Antibody Fv design against a C-type lysozyme inhibitor domain-containing protein

The Fv covered a strand-rich surface of its target, a C-type lysozyme inhibitor domain-containing protein. The strands presented hydrophobic and basic side chains, and beside them lay a loop rich in serine and glycine and another carrying acidic residues. All structures and outcomes here were computed predictions, and none was measured experimentally.

Target sequence: MTKPILAAVLATALLAPTASHAVETSLQIQLGAQSDFERRTMVYDCATEAPVTVTYINAAPNFLALVPIAEQPEPLIFVSLISGSGVRYASGQWIWWSKGAEASLYDATLGEDAEPVLACSEVNNTP

Starting Fv: VH: QVQLVQSGAEVKKPGASVKVSCKASGYTFTDYNTHWVRQAPGQGLEWIGYIYPGNDQTYYNQKFKNRVTMTRDTSTSTAYMELSRLRSEDTAVYYCARVDPSAGPFTDGFAIWGQGTTLTVSS VL: DIQMTQSPSSLSASVGDRVTITCKASQSVSKFQVNYLNWYQQKPGKAPKLLIYAASRLASGVPSRFSGSGSGTDFTLTISPVQAEDFATYYCQQTSVGPWTFGAGTKLELK

Predicted structure:
Amino acid sequence: MTKPILAAVLATALLAPTASHAVETSLQIQLGAQSDFERRTMVYDCATEAPVTVTYINAAPNFLALVPIAEQPEPLIFVSLISGSGVRYASGQWIWWSKGAEASLYDATLGEDAEPVLACSEVNNTP
Amino acid sequence: QVQLVQSGAEVKKPGASVKVSCKASGYTFTDYNTHWVRQAPGQGLEWIGYIYPGNDQTYYNQKFKNRVTMTRDTSTSTAYMELSRLRSEDTAVYYCARVDPSAGPFTDGFAIWGQGTTLTVSS
Amino acid sequence: DIQMTQSPSSLSASVGDRVTITCKASQSVSKFQVNYLNWYQQKPGKAPKLLIYAASRLASGVPSRFSGSGSGTDFTLTISPVQAEDFATYYCQQTSVGPWTFGAGTKLELK
């Protein structure tokens, strides 16, 4: 039984003042065979200086969240876990727990009673 | 007063389908997973799976693969579990359940249960 | 799948006794420094009632005569002292890895 095929790397050259180019890495992954792919971007107020933008990728049976983590230059890729309530996503030690309009970031190394590192609510976009 | 109220008892023949409902009240339905658990007569408990009504995400016990479908109607705060191609061994009480609202992200105990729906599958 | 083995399958006790029920998982149910192990009580004709979550924490409204302990693969539920209302069937459940699984139950009967 073969593993999923990894996508090719796409490099995007940016115009630079003196011929310097940023090398970008991309990965194309085929997520599931279902037609029910959904990409959803949510903006959260986490009582931080700037809102936190999380991208959810819902492609059953694969559920991912791209979550910005402090001191990481790129959002981390979180993978969904089986969950009692809402959706728990994991990346290394980090747990992103989304539930309705609320979401929270936890450091799992701190134990079950630790306070969330971030406590977030969807930004209301009502005109 | 959080409640889960289930539909009434069902009697079905082998090969048929059943759809059990679970109406939620006293909480924001889309914030919590609705789990389904069954218990055959004189037997223990068996987890079937869950639906998260917030994004329609489901997770099924592989034992029921291709026979179970869980859905929800957010306008009526009602979860549904449909089981197809019924067999006599599907005779059981079917419960919906939810975790305690005070539970944190690391606790998954079912503190809230429906009253159960008895399904009898016989010729 | 994680198999949950309960011992004993049944036992008899008198009011006032100390009872210990064990639950053994086929692999560790500890992740993220949490023991994903719950205990339930069930009386005939009723839905299960959550007693213990996270191996050792009492659910709301559960008397302190119930206690849970253990980690990894080995867990116990202790009832001390047993009361008349405690005669029921007890189930452990793991929620670490899907599918979530229950033990086969331990029936506590009046001697």

Numbering is sequential along each chain. Binder residues are marked VH or VL, and unmarked residues belong to the target. At the start, the heavy-chain CDRs and VL W100 surrounded the I82–G86 loop, VH D108 paired with R88, and VL R57 paired with E112 and D113. Each mutant was made from and compared with the template, the best design up to that point.

Mutant 1. Predicted binding under VH Q57→M and VL F32→Y/Y36→W was improved. In CDR-L1, VL Y32 reached L81 and I95 as well as A108, and VL W36 lay against R88, which the tyrosine had only grazed. VH M57 in CDR-H2 kept the contacts with F63 and V87, with a less polar side chain. Fuller coverage of nonpolar surface probably helped, though no single replacement could be credited. This mutant became the template.

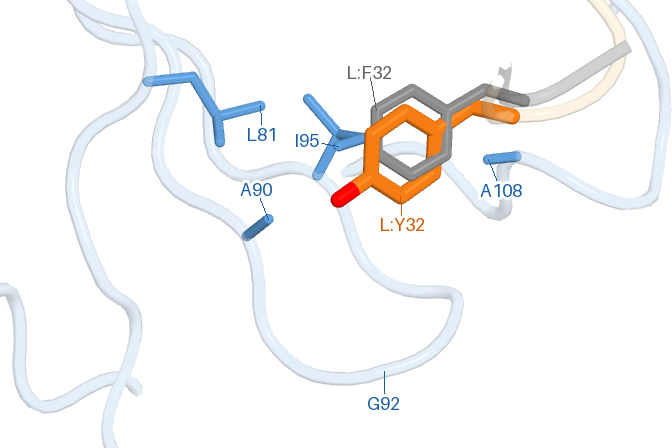
VL F32→Y is shown with the old side chain in gray, the new one in orange and target L81, A90, G92, I95 and A108 in blue. These views use one predicted model apiece and draw its polar contacts as dashes; some don't hold up in repeat predictions, and the text doesn't count them.

Mutant 2. The binder with VH V99→D/A103→S and VL Q33→G was predicted to be a much weaker hit than the template. VH D99 in CDR-H3 stayed against G84 and added hydrogen bonds to S85, but these may not have repaid the cost of stripping water from a carboxylate. VL G33 gave up the packing against T109, VH S103 lost marginal contacts, and the bond from VH Y50 to the S83 backbone disappeared.

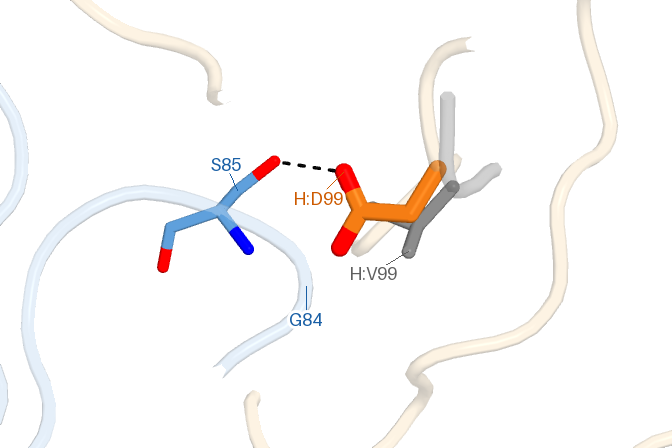
VH V99→D is shown beside target G84 and S85.

Mutant 3. After VH D31→Y/F106→H and VL W36→D, the modelled interface was plausibly much less stable. VH H106 lost the phenylalanine's packing against Y106 and E112, and VL D36 made no lasting contact with R88 despite its complementary charge. VH Y31 gained contacts with S85 and G100, while VH Y32 lost its hydrogen bond to K99. The loss of aromatic packing likely outweighed the gains.

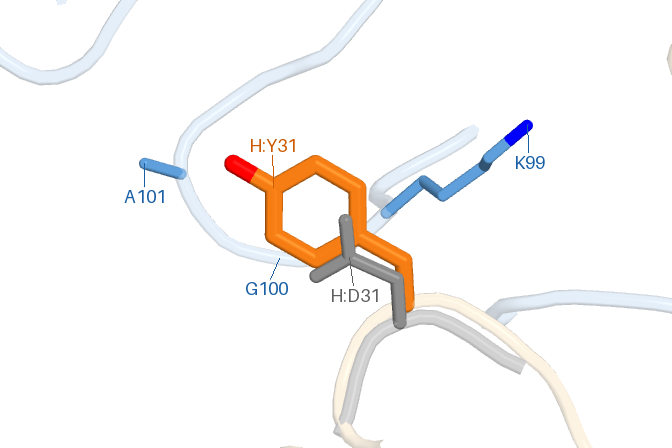
VH D31→Y is shown with target K99, G100 and A101.

Mutant 4. Computed binding under VH Y50→M/M57→V was preserved. VH M50 still met I82, although without a hydroxyl to bond to the S83 backbone, and VH V57 still covered F63 and V87. Other nearby contacts came and went. Both CDR-H2 positions seemed tolerant of these hydrophobic alternatives, but the template was retained.

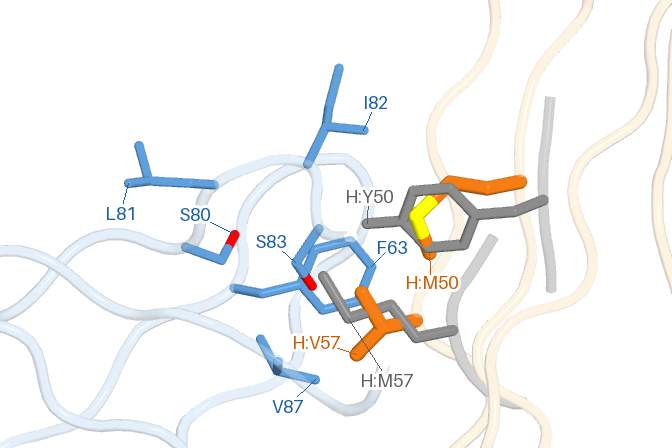
VH Y50→M/M57→V is shown with target F63, I82, S83 and V87.

Mutant 5. With VH D31→G/Y32→F and VL R57→W, the binder was a far weaker predicted hit. It could not be placed reliably on the target, so its new contacts were unknown. The replacements removed the VH side chain and hydroxyl that had engaged K99, along with the VL charge that had bridged to E112 and D113, and any of these losses could have mattered.

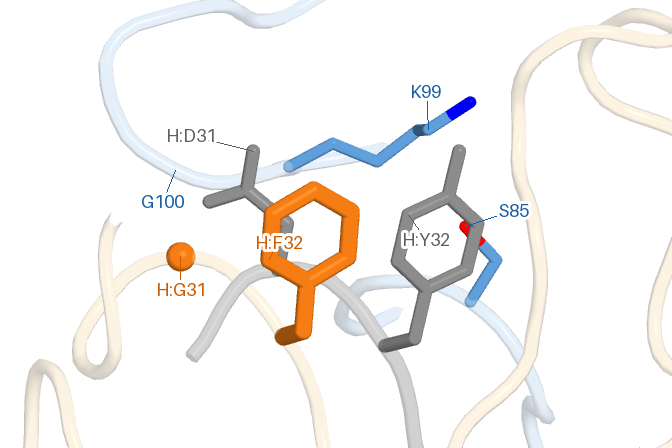
VH D31→G/Y32→F is shown with target S85, K99 and G100.

Mutant 6. The computed interface after VH T107→D and VL Y32→F was plausibly more stable. VL F32 added A90 to its contacts with L81, I95 and A108, and VL Q33 gained a hydrogen bond to the T109 backbone. VH position 107 in CDR-H3 had no persistent contact before or after, so the contacts could not explain any part it played. Both replacements were carried forward.

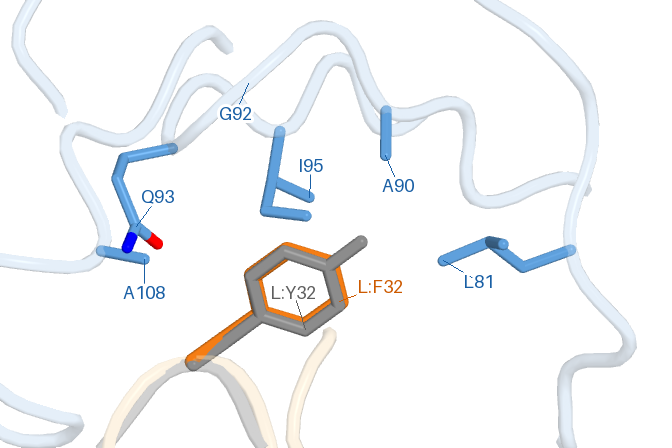
VL Y32→F is shown against target L81, A90, I95 and A108.

Mutant 7. Predicted binding under VH D31→I/Y50→F and VL V34→L was impaired. Locally, little seemed lost: VH I31 met G100 as well as K99, VH F50 stayed on I82, and VL L34 made fuller contact with E112. Elsewhere, however, VH H35, VH V99 and VH D108 each lost an interaction with G84 or S85, suggesting a looser hold on that loop.

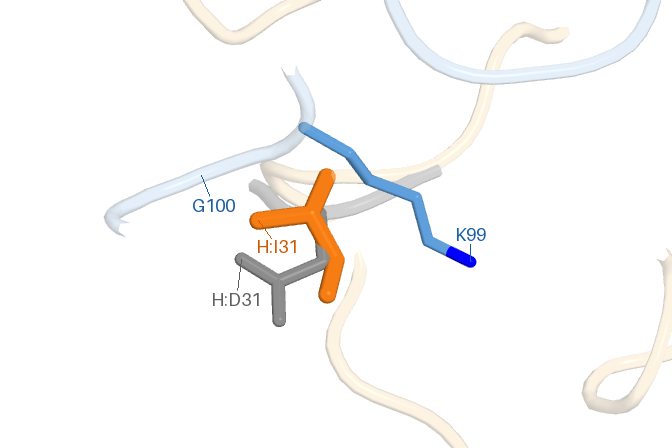
VH D31→I is shown beside target K99 and G100.

Mutant 8. The binder carrying VH P101→Y/G104→A and VL W100→N was modelled as a much weaker hit. VL W100 in CDR-L3 had spanned I82, S83 and G84, whereas the small, polar asparagine only brushed I82. The CDR-H3 positions remained marginal to K99 and W97. Losing the indole was the most visible explanation, although replacing proline and glycine could also have altered the shape of CDR-H3.

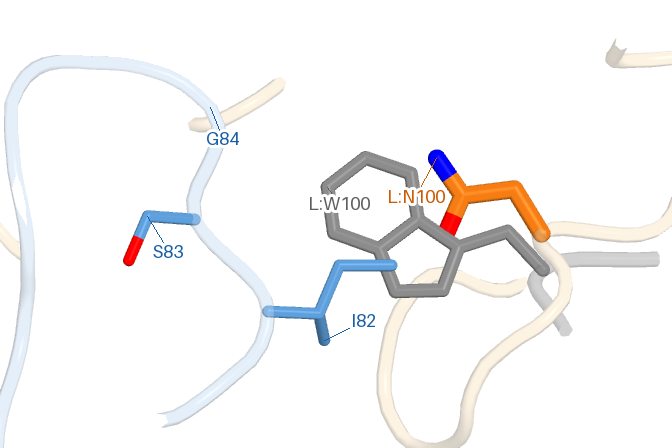
VL W100→N is shown with target I82, S83 and G84.

Mutant 9. After VH Y59→D/V99→I and VL G98→A, the predicted interface was plausibly far less stable. VH D59 all but lost I82, a poor partner for a carboxylate. VH I99 kept the contacts with G84 and S85, and VL A98 remained peripheral. Farther away, VH D31 lost its packing against K99, and hydrogen bonds from VH Y32 to K99 and VL Q33 to T109 vanished, so the cost may have been distributed.

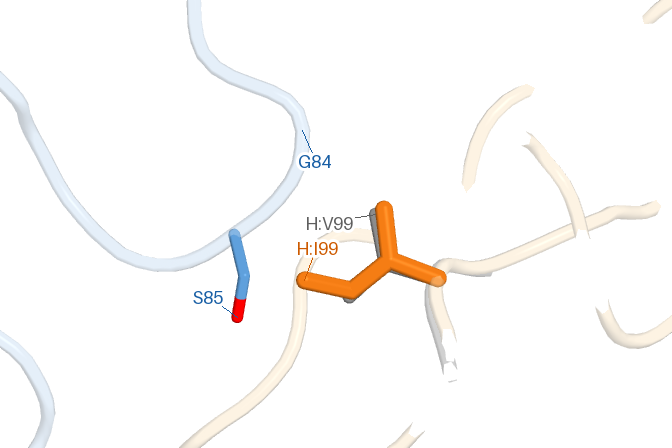
VH V99→I is shown beside target G84 and S85.

Mutant 10. Modelled binding under VH F106→N/D108→M and VL F32→L was severely impaired. VH M108 lay against S83 and R88 but could supply neither the salt bridge to R88 nor the aspartate's bond to the G84 backbone. VH N106 lost target Y106, and VL L32 retained only A108 of its hydrophobic patch. Charge pairing and aromatic coverage went together, so their shares could not be separated.

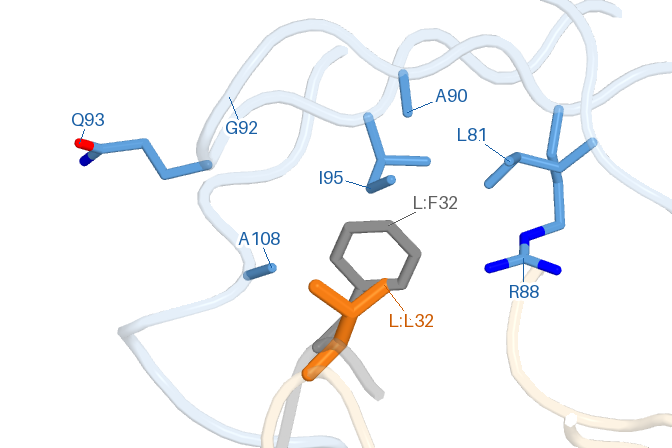
VL F32→L is shown with target L81, R88, A90, I95 and A108.

Mutant 11. The binder with VH Y32→D/N33→S and VL F32→Y was a stronger predicted hit than the template. In CDR-H1, VH D32 exchanged the tyrosine's hydrogen bond and packing with K99 for a salt bridge, and bonded to the G86 backbone as VH N33 had done. VH S33 kept the bond to S83 and paired backbone to backbone with G84, while the VH P101 backbone gained a bond to K99. VL Y32 covered the same residues as before, which pointed toward the CDR-H1 pair without isolating it. This mutant became the template.

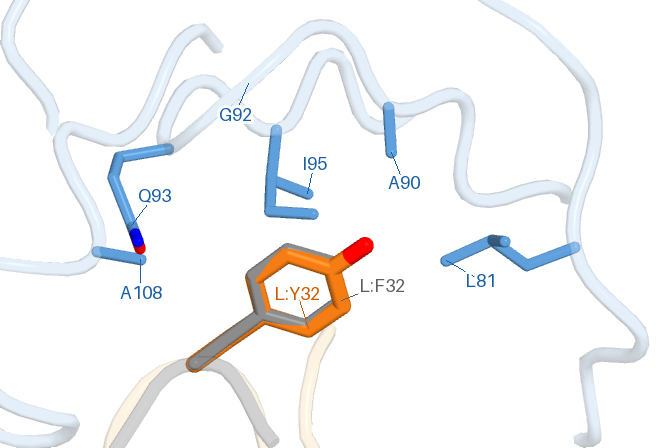
VL F32→Y is shown against target L81, A90, I95 and A108.

Mutant 12. The modelled interface after VH D32→G and VL Y32→F/V34→T was plausibly less stable. VH G32 lost both the K99 salt bridge and the G86 hydrogen bond. VL F32 kept the same partners, and a new hydrogen bond from VL T34 to E112 apparently did not make up for the missing aspartate.

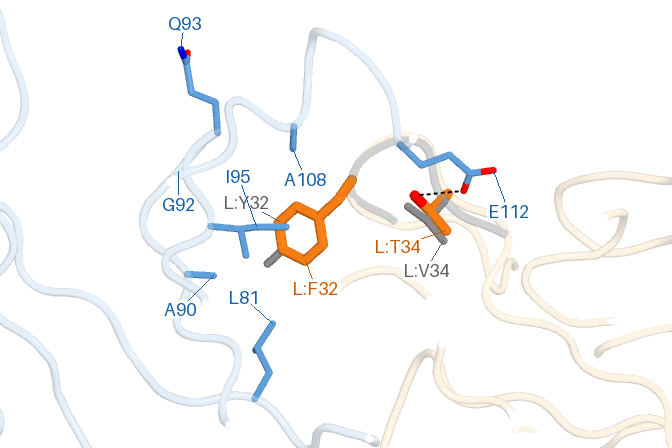
VL Y32→F/V34→T is shown with target L81, A90, I95, A108 and E112.

Mutant 13. Expected binding under VH D32→T/S33→G/Y59→L was impaired. VH T32 only skimmed the G84–G86 stretch and no longer paired with K99. VH G33 kept the backbone bond with G84 but lost the bond to S83, while VH L59 maintained contact with I82. The thinner polar network of CDR-H1 was the likely cause.

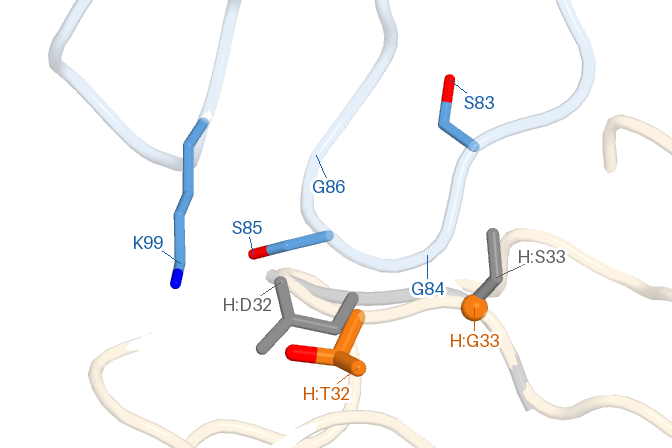
VH D32→T/S33→G is shown with target S83, G84, S85, G86 and K99.

Mutant 14. With VH D32→Y/V99→P/D107→T, the binder was computed to be a far weaker hit. VH Y32 still hydrogen-bonded to K99, but the salt bridge and the G86 bond were gone. VH P99 lost S85 and VH P101 lost its backbone bond to K99, perhaps because the new proline constrained CDR-H3. VH T107 gave up only a faint contact with S85.

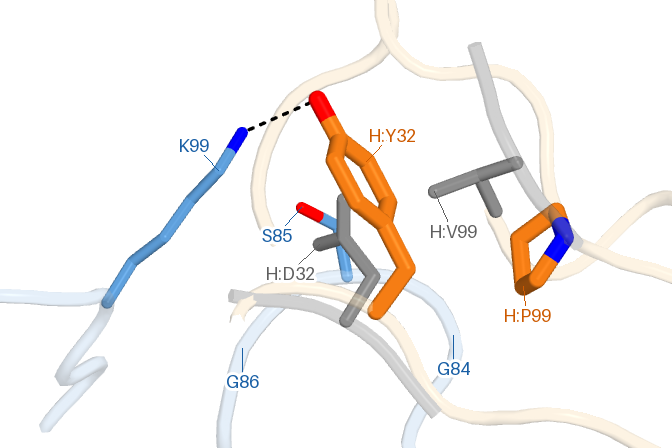
VH D32→Y/V99→P is shown with target G84, S85, G86 and K99.

Mutant 15. After VH S33→W/Y52→A and VL G98→P, the computed interface was plausibly much less stable. VH W33 spread across G84 to V87 but lost the serine's hydrogen bonds, and neighboring VH D32 lost its bond to G86. VH A52 no longer reached V87, nor did VH M57. Added bulk, including VL P98 against I82, seemed a poor substitute for those interactions.

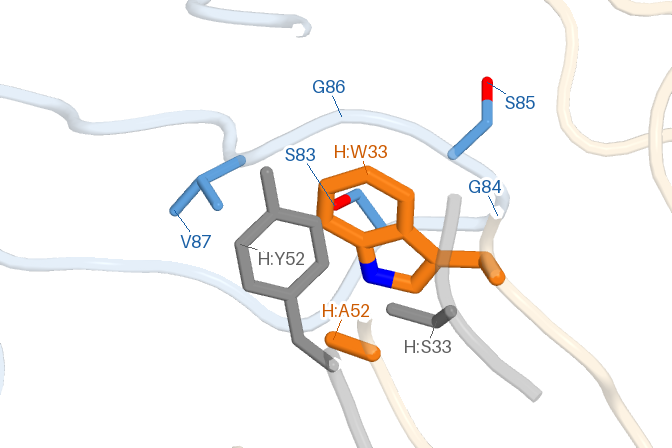
VH S33→W/Y52→A is shown along target S83 to V87.

Mutant 16. Predicted binding under VH H35→Y/G104→Y/D108→N was greatly impaired. VH N108 kept the G84 bond, but its link to R88 fell from a salt bridge to a hydrogen bond. VH Y104 lost the glycine's backbone bond to S85. VH Y35 gained contacts with G84, yet VH W47 left I82 and VL W100 left S83. Both lost charge and crowding around the loop may have contributed.

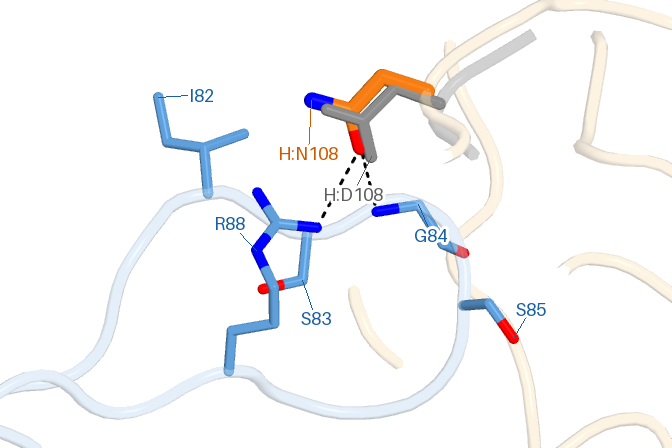
VH D108→N is shown with target I82 to S85 and R88.

Mutant 17. The binder with VH M57→R/D107→H was predicted to be a weaker hit than the template. VH R57 kept F63 and hydrogen-bonded to S80 and the L81 backbone, but left V87, which glutamine, methionine and valine had all reached. VH H107 lost a glancing contact with S85. Either the lost packing or the more positive charge near a partly basic surface could have been responsible.

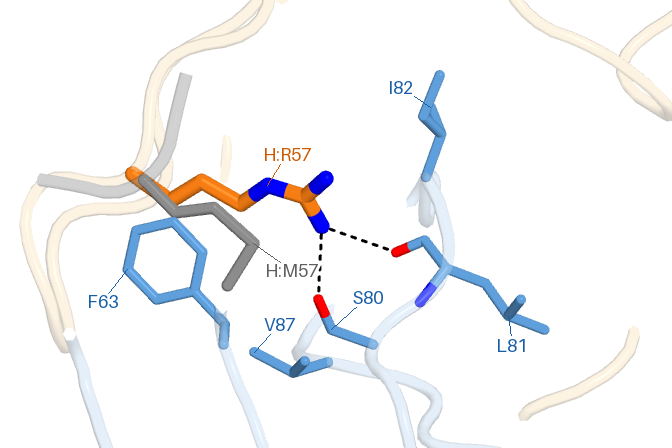
VH M57→R is shown with target F63, S80, L81 and V87.

The best design was mutant 11, which was predicted to bind far better than the starting Fv and had a confidently modelled interface. It differed from the start by VH Y32→D/N33→S/Q57→M/T107→D and VL F32→Y/Y36→W.

Final Fv: VH: QVQLVQSGAEVKKPGASVKVSCKASGYTFTDDSTHWVRQAPGQGLEWIGYIYPGNDMTYYNQKFKNRVTMTRDTSTSTAYMELSRLRSEDTAVYYCARVDPSAGPFDDGFAIWGQGTTLTVSS VL: DIQMTQSPSSLSASVGDRVTITCKASQSVSKYQVNWLNWYQQKPGKAPKLLIYAASRLASGVPSRFSGSGSGTDFTLTISPVQAEDFATYYCQQTSVGPWTFGAGTKLELK

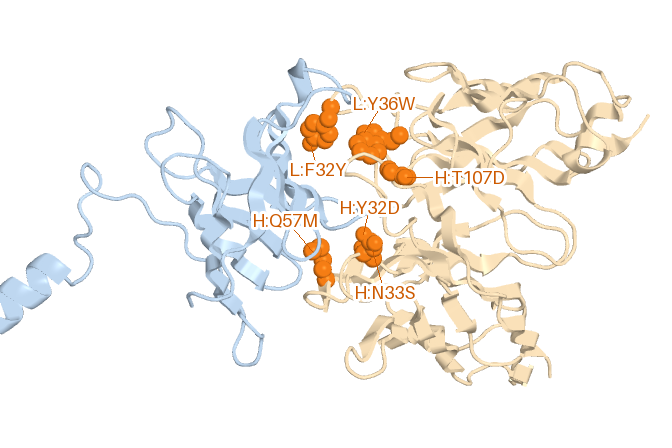
The whole final complex is shown with the target in pale blue, the Fv in pale orange and the side chains that differ from the start as orange spheres.

Because every mutant combined replacements, the preferences at individual positions remained inferences. The predictions favored compact polar residues that bonded to the backbone of the S83–G86 loop, namely VH D32, VH S33, VH H35 and VH D108, with VH V99 and VH G104 fitting close to S85. They also favored matched charges: acids at VH 32 for K99 and VH 108 for R88, and arginine at VL 57 for E112 and D113.

Around this polar center, the predictions favored hydrophobic cover. That meant tyrosine or phenylalanine at VL 32 over L81, A90, I95 and A108, tryptophan at VL 36 against R88 and at VL 100 against I82, and VH P105 and VH F106 around target Y106. In CDR-H2, it meant keeping VH Y52 on V87, with aromatic or aliphatic side chains at VH 50 and VH 59 for I82 and an aliphatic one at VH 57 for F63 and V87. The predictions disfavored designs that neutralized the salt bridges, shrank the aromatics of this outer cover, replaced VH V99 or put large rings at VH 33, VH 35 or VH 104, even when new contacts appeared in exchange.